A nanobody against a Paenibacillus response regulator domain

The target was a response regulatory domain-containing protein from Paenibacillus, and the sequence used may be just one domain of it. The binding site took in a stretch of loop, helix and strand, along with part of a later helix.

Target sequence: MRAILVDDEQLALRQLRQMLECDVGGVEVIEMCMDPSQVVDMTTKHQPDVVFLDIHMPGINGLQLGEQLQSAVPGTEIVFVTGCGQCTADAFKLNALDYILKPIQADRLRQTVQHLREKQKANEETDLNSQRH

Starting nanobody (VHH): QVQLQESGGGLVEAGGSLRLSCLGSGLTDDVILMGWFRQAPGKEREFVASIIWNYGDTNYADSVKGRFTISRDNAKNTVYLQMSSLKPEDTAVYYCAGLYRGGPTVWGQGTQVTVSS

This is the structural model for those sequences.
Amino acid sequence: MRAILVDDEQLALRQLRQMLECDVGGVEVIEMCMDPSQVVDMTTKHQPDVVFLDIHMPGINGLQLGEQLQSAVPGTEIVFVTGCGQCTADAFKLNALDYILKPIQADRLRQTVQHLREKQKANEETDLNSQRH
Amino acid sequence: QVQLQESGGGLVEAGGSLRLSCLGSGLTDDVILMGWFRQAPGKEREFVASIIWNYGDTNYADSVKGRFTISRDNAKNTVYLQMSSLKPEDTAVYYCAGLYRGGPTVWGQGTQVTVSS
Repeated sequence: MRAILVDDEQLALRQLRQMLECDVGGVEVIEMCMDPSQVVDMTTKHQPDVVFLDIHMPGINGLQLGEQLQSAVPGTEIVFVTGCGQCTADAFKLNALDYILKPIQADRLRQTVQHLREKQKANEETDLNSQRH
Repeated sequence: QVQLQESGGGLVEAGGSLRLSCLGSGLTDDVILMGWFRQAPGKEREFVASIIWNYGDTNYADSVKGRFTISRDNAKNTVYLQMSSLKPEDTAVYYCAGLYRGGPTVWGQGTQVTVSS
């Protein structure tokens, strides 16, 4: 499972990477991005399975960025990771996979990754059934 | 497999109050976000209020701030919308919405709220 992490704080990126690669496991962090203006191009280029996206970044609303990603890279899941508990209205519009408040707990993140794996398996089973016709 | 059932809608006079309930079946530790939306005839569905299930943080549309309160009862797997100081422009079908881990947003069937002048 390949992930891109987006946060304007370097410590937040390093902590999330360590949790995903070491504590949870089975997730490869292929890029870490501090500049929200580069996220759409980076995601389009790499085609990750998931983007972990901070909502509150200087100069951009992460929910708007999530909408752009869903339109540009519809095969990529979006997980919001934020300290902002009041930024939820557009999450329903985007059908975000998860909405995680900081500080991130490993058990909470493990559940998110488990759901990503289940969704990936379901998509593979649908494709296999279509090929049998 | 998660299903949402709204109740508590009805006819009420302007200035009145009404409490909507949303009962979730299959609600356990999987619910992330619950909310209320509304759709008036001929209009798009609009956001009303939301609550982050495990954290309790709330958010409201500007048009309902100070008049509506979203709350939850974890033991009953139920979300509430307490509506007060109702206006004719609050007339709509009200939908409960739930974001569950690993799944798309689930919508209820809706409950009609009619505010007469």

Nothing here was made or assayed, so all structures and effects on binding are computed predictions. Residues are numbered sequentially along each chain, not by an antibody scheme.

In the starting model, the target's helical Phe92 lay against the binder's Leu33, Phe37, Ser50 and Ala97. CDR2 covered the target's loop at Gly85 and Gln86 and its strand at Tyr99 and Leu101, while Arg101 of CDR3 formed a salt bridge with the target's Asp98. Each round mutated the binder and compared the result with the parent, the best design up to that point.

The first round tried Asn59Tyr in CDR2, where the asparagine rested on the target's Gln86 and hydrogen-bonded to its backbone. For this binder, the mutation was predicted to be binding-neutral, and the parent stayed. The tyrosine lay against the target's Gly85 instead, while the binder's Ile52 lost its contact with that glycine. One modest contact seemed to have been traded for another.

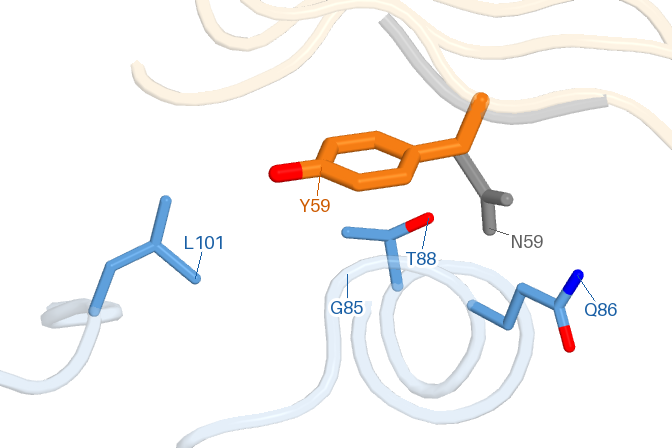
Asn59Tyr near the target's Gly85, Gln86, Thr88 and Leu101, with the old binder laid onto the new pose, the old side chain gray, the new one orange and target residues blue. Throughout, dashed lines are the polar contacts of just the one model drawn; the discussion ignores those that don't recur across predictions.

Next came Ala97Phe in CDR3, at an alanine whose methyl group touched the target's Phe92. The substitution sharply reduced predicted affinity and was dropped. The variant could not be placed on the target with confidence. Probably the alanine left room for Phe92, and a second aromatic ring could not fit in the same space.

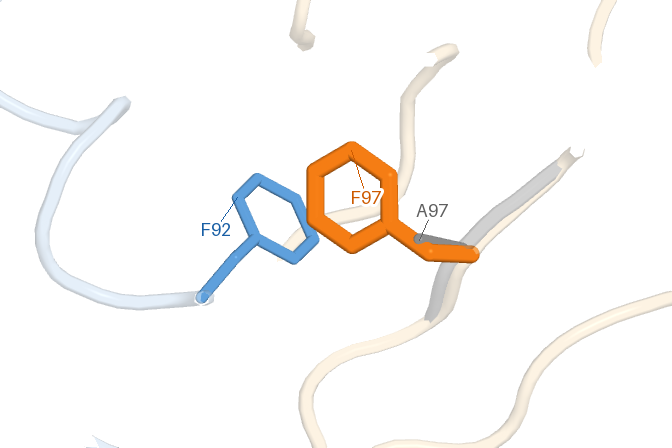
Ala97Phe and the target's Phe92, with the variant laid onto the parent's pose.

Asp57Val changed a CDR2 aspartate that sat against the target's Gly85. It greatly improved predicted binding and became the parent. The valine kept the Gly85 contact and also reached the target's Leu101. Elsewhere, the binder's Asn59 gained a hydrogen bond to the target's Thr88, and the binder's Arg101 settled against the target's Leu97. A carboxylate is costly to shield from water without a partner, so a small hydrophobic side chain likely suited this nonpolar patch much better.

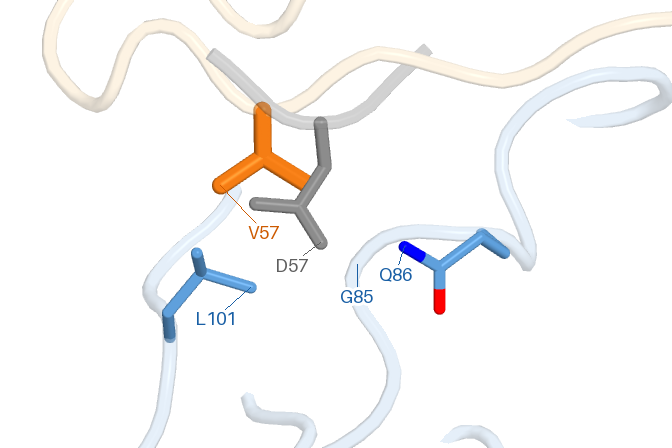
Asp57Val with the target's Gly85, Gln86 and Leu101.

The neighboring mutation Thr58Asn replaced a threonine that only grazed the target's Gly85 and Gln86. Predicted binding was preserved, and the parent was retained. The asparagine just brushed Gln86, which suggested that neither polar side chain contributed much.

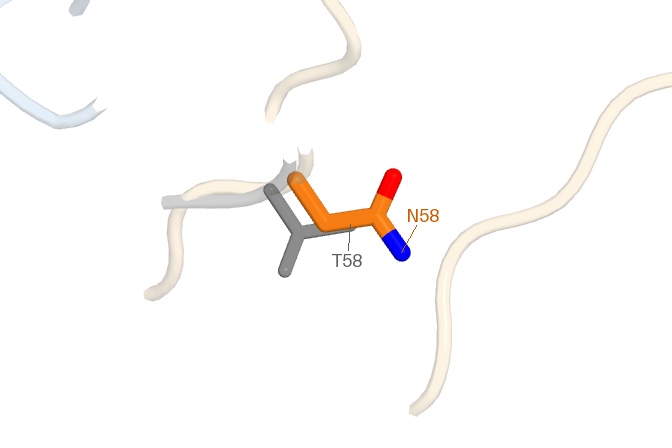
Ile52's fellow CDR2 position under Thr58Asn, with no target residue close enough to be drawn.

Ile52Leu moved the branch point of a CDR2 side chain that contacted the target's Gly85, Thr88, Tyr99 and Leu101. With leucine present, the modelled grip held about level, so the parent stood. Leucine retained Tyr99 and Leu101 but gave up Gly85 and Thr88, and the binder's Val57 slipped off Leu101. Hydrophobic cover of the strand may have mattered more here than the exact shape of the side chain.

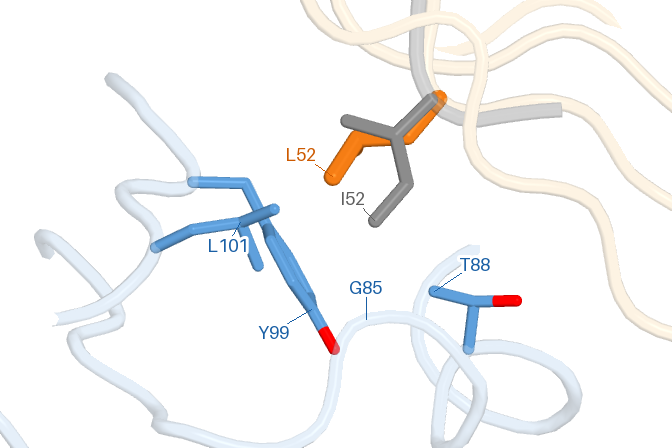
Ile52Leu with the target's Gly85, Thr88, Tyr99 and Leu101.

Pro104Thr altered a CDR3 proline that made only glancing contact with the target's Asn95. In this binder the mutation was computed to hinder binding, and it was discarded. The threonine touched Asn95 just as lightly, so the contacts did not explain the loss. Proline restricts the backbone and may have helped hold the loop in shape.

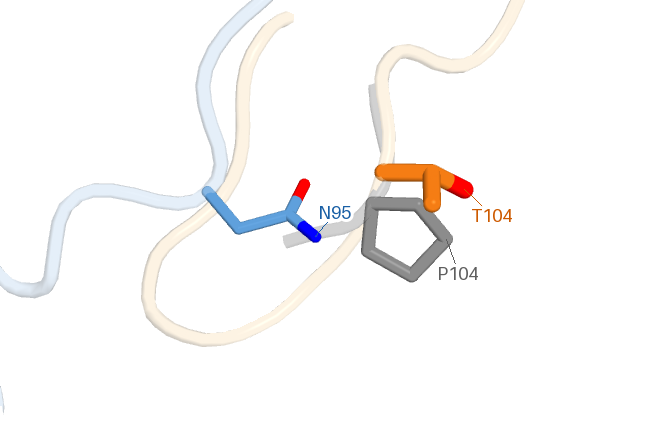
Pro104Thr beside the target's Asn95.

Gly35Pro, at the end of CDR1, replaced a glycine on the fringe of the target's Phe92. This substitution cut predicted affinity severely and was not kept. No reliable pose emerged. Proline adds bulk and removes a backbone NH, so it could have crowded Phe92 or disturbed the nanobody's own strand.

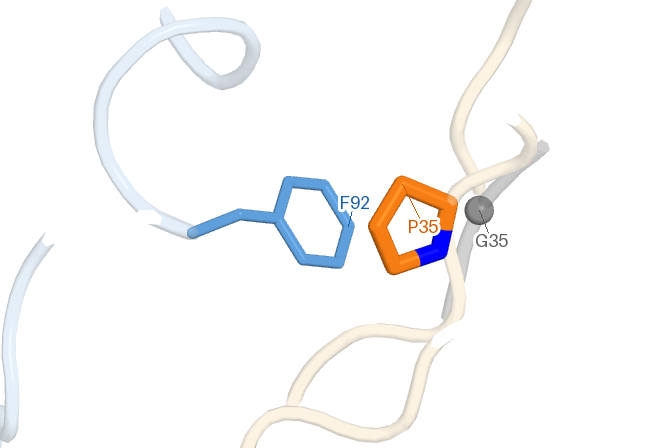
Gly35Pro and the target's Phe92, with the variant laid onto the parent's pose.

Asp30Glu lengthened an acidic CDR1 side chain that scarcely reached the target's His115. It did not appreciably move predicted binding, and the parent was unchanged. Glutamate remained just as marginal to His115, apparently finding no new partner with its extra reach.

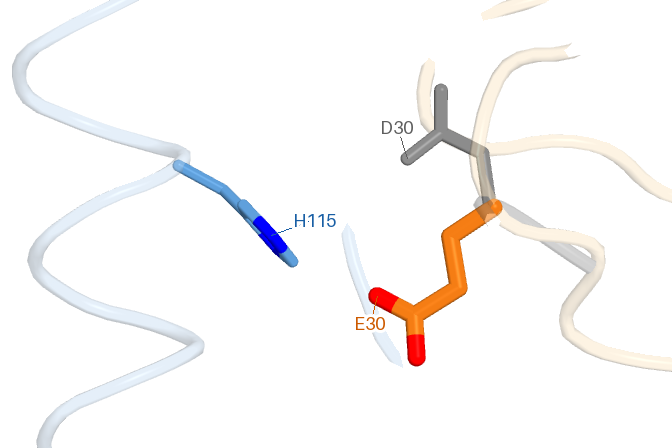
Asp30Glu near the target's His115.

Gly102Asp put a side chain on a CDR3 glycine whose backbone hydrogen-bonded to the backbone of the target's Ala96. Modelled binding was impaired, and glycine stayed. The aspartate made no lasting contact with the target, and the binder's Ile52 and Val57 both came away from the target's Gly85. Glycine's small size and conformational freedom probably allowed the two backbones to approach closely.

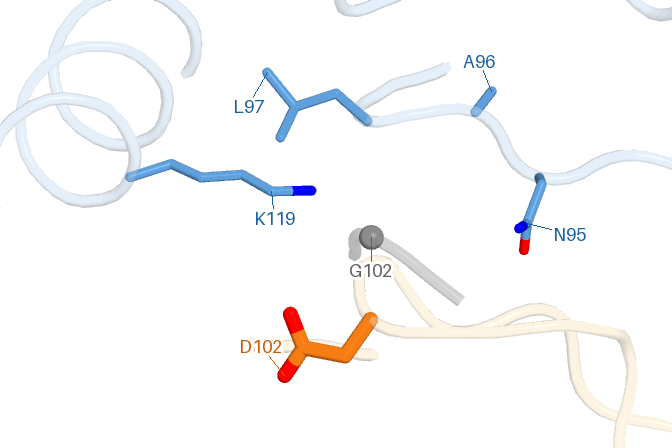
Gly102Asp with the target's Asn95, Ala96, Leu97 and Lys119.

Asn54Asp introduced a negative charge in CDR2, where the asparagine lay just within reach of the target's Arg108. With aspartate there, the binder's hold was predicted to tighten, and this design, which also carried Val57, became the parent. Asp54 formed a salt bridge with Arg108. Since the two side chains are nearly the same shape, the gain most plausibly came from pairing the charges.

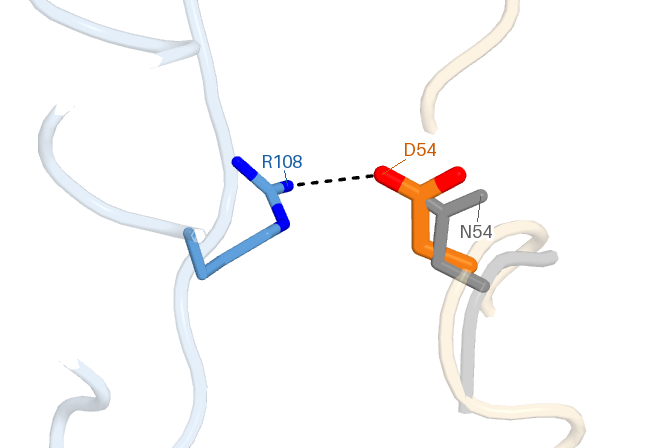
Asn54Asp and the target's Arg108.

Tyr55Glu placed another acid next door. The CDR2 tyrosine lay across the target's Ile100 and Leu101 and hydrogen-bonded to the backbone of that leucine. For this binder, the mutation was predicted to hinder binding badly, so it was rejected. Glu55 paired with the target's Arg108, but the binder's Asp54 lost its own bridge to that arginine. The binder's Ile52 and Val57 also left the target's Gly85, which Asn59 now touched. The salt bridge had merely changed hands, and the likely cost was the tyrosine's packing and hydrogen bond on the strand.

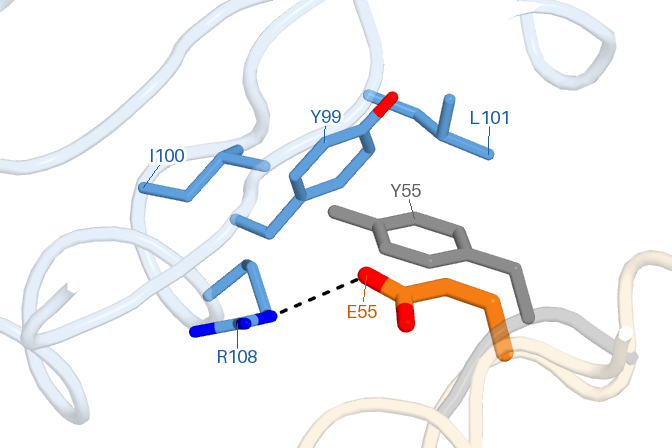
Tyr55Glu with the target's Tyr99, Ile100, Leu101 and Arg108.

Thr28Gly removed a CDR1 side chain that had no persistent contact with the target. The substitution was neutral with respect to predicted affinity and was not carried forward. Glycine made no contact either, as might be expected away from the interface. The binder's Asp54 now lay near the like charge of the target's Asp98, with no evident penalty.

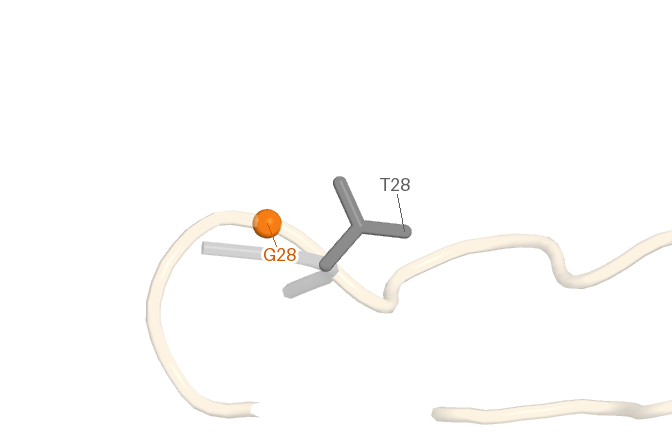
Thr28Gly, with no target residue near enough to be shown.

Leu33Lys changed the CDR1 leucine that nestled against the target's Thr88 and Phe92. It strongly impaired predicted binding, and the leucine was kept. Lysine still touched Phe92 and hydrogen-bonded to the backbone of Thr88, but the binder's Ile52 and Asn59 lost their contacts with that threonine. The binder's Asp54 again sat near the target's Asp98. One hydrogen bond was probably poor compensation for bringing a charge into a largely hydrophobic part of the interface.

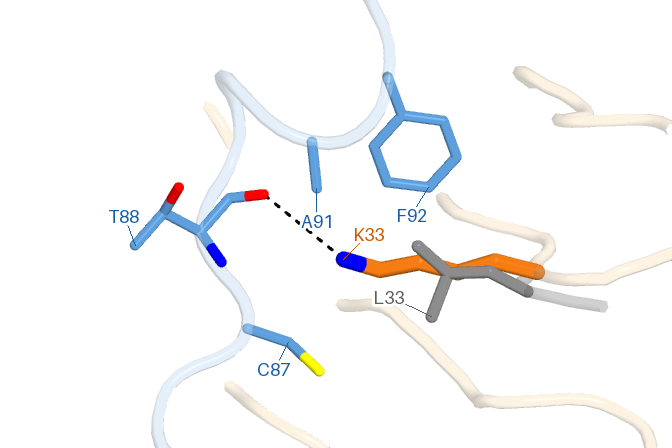
Leu33Lys with the target's Cys87, Thr88, Ala91 and Phe92.

Ser50Pro replaced a CDR2 serine that hydrogen-bonded to the target's Thr88 and touched Phe92. Computed binding was essentially preserved, and the parent stayed. Proline lost the hydrogen bond but lay against the target's Cys87 and Phe92. The binder's Leu33 exchanged Thr88 for the target's Cys87, Ala91 and Tyr99, while the binder's Ile52 lost the target's Thr88 and Leu101. The new nonpolar contacts appeared to offset what was given up.

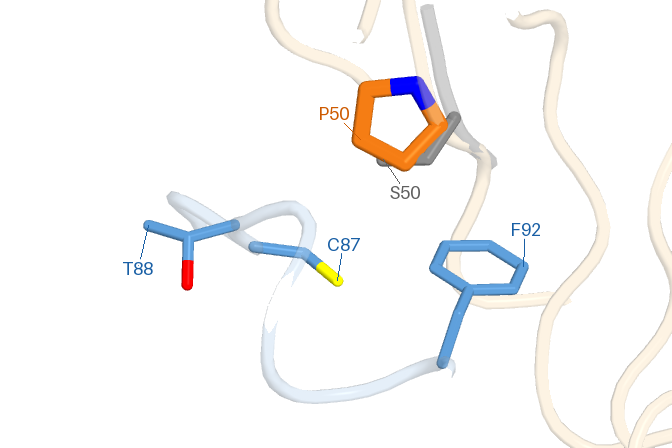
Ser50Pro with the target's Cys87, Thr88 and Phe92.

Leu33Asp returned to the CDR1 leucine on the target's Thr88 and Phe92, this time with a short acid. With aspartate present, the predicted hold loosened drastically, and the mutation was dropped. The complex no longer had a trustworthy pose. Charges of both signs had now fared badly here, which pointed to a need for nonpolar bulk beside Phe92.

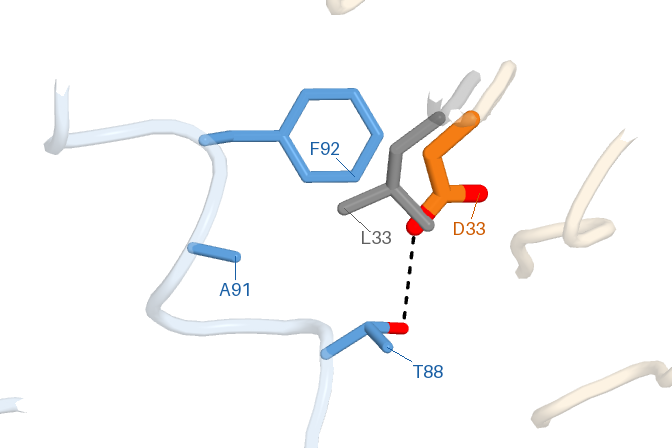
Leu33Asp with the target's Thr88, Ala91 and Phe92.

Tyr55Ile offered an aliphatic side chain in place of the tyrosine that covered the target's Ile100 and Leu101 and bonded to the strand's backbone. For this binder, it was computed to weaken binding greatly, so the parent remained. Isoleucine only skimmed Leu101. The binder's Ile52 lost the target's Tyr99, Asp54 lost Arg108, and Val57 lost Gly85. New contacts arose from the binder's Leu33, Phe37 and Leu99 to the target's Tyr99, Lys93 and Ala91, respectively, suggesting that the nanobody had shifted as CDR2 loosened. Hydrophobicity alone did not seem to replace the tyrosine.

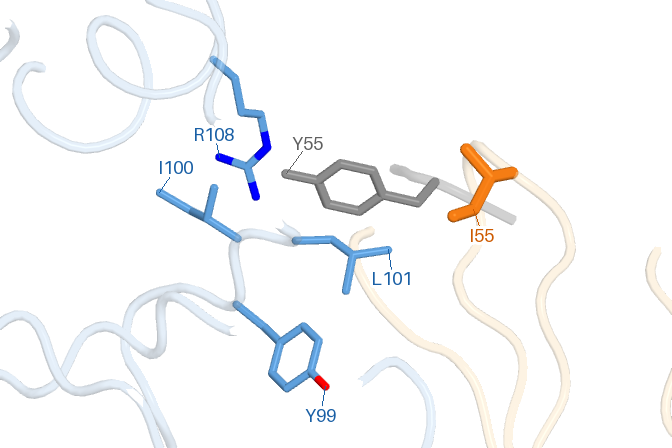
Tyr55Ile with the target's Tyr99, Ile100, Leu101 and Arg108.

Tyr55Val put a smaller branched residue at the same position over the target's Ile100 and Leu101. The substitution lowered predicted affinity by a wide margin and was rejected. Valine had no stable contact with the target. The binder's Ile52 and Val57 left the target's Gly85, and the binder's Arg101 lost its hydrogen bond to the backbone of the target's Leu97. The binder's Leu99 picked up the target's Ala91, Phe92 and Asn95. Glutamate, isoleucine and valine had all lost both the ring's packing and the backbone hydrogen bond, so either or both could explain the preference for tyrosine.

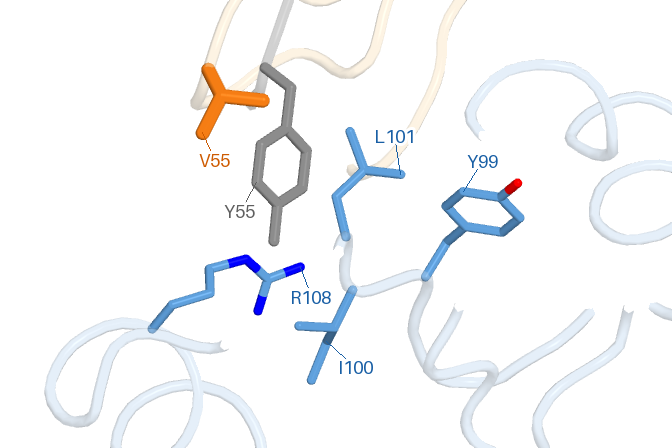
Tyr55Val with the target's Tyr99, Ile100, Leu101 and Arg108.

The best design overall was Asn54Asp/Asp57Val. It was predicted to bind far better than the starting nanobody, although its interface was modelled with only moderate confidence.

Final sequence: QVQLQESGGGLVEAGGSLRLSCLGSGLTDDVILMGWFRQAPGKEREFVASIIWDYGVTNYADSVKGRFTISRDNAKNTVYLQMSSLKPEDTAVYYCAGLYRGGPTVWGQGTQVTVSS

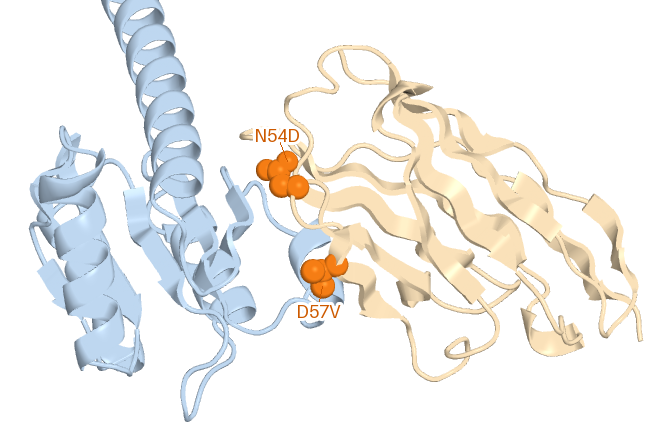
The whole final complex, with the target pale blue, the binder pale orange and the side chains of Asn54Asp/Asp57Val as orange spheres.

Taken together, the predictions favored a close, mostly nonpolar fit around the target's Phe92, with leucine at binder position 33 and small residues at 35 and 97. Over the target's Gly85 and its strand from Tyr99 to Leu101, they favored isoleucine or leucine at 52, tyrosine at 55 and valine at 57. Negative charge helped at 54, where it could pair with the target's Arg108, and CDR3 did best with Gly102 and Pro104 left in place. The binder's Phe37, Phe47, Ile32, Arg101 and Thr105 also lined the interface but were never varied, while positions 28, 30, 50, 58 and 59 tolerated the replacements tried. The models argued against charge at 33 or 57, proline at 35, a large ring at 97, and giving up the tyrosine at 55 for an acidic or branched aliphatic side chain.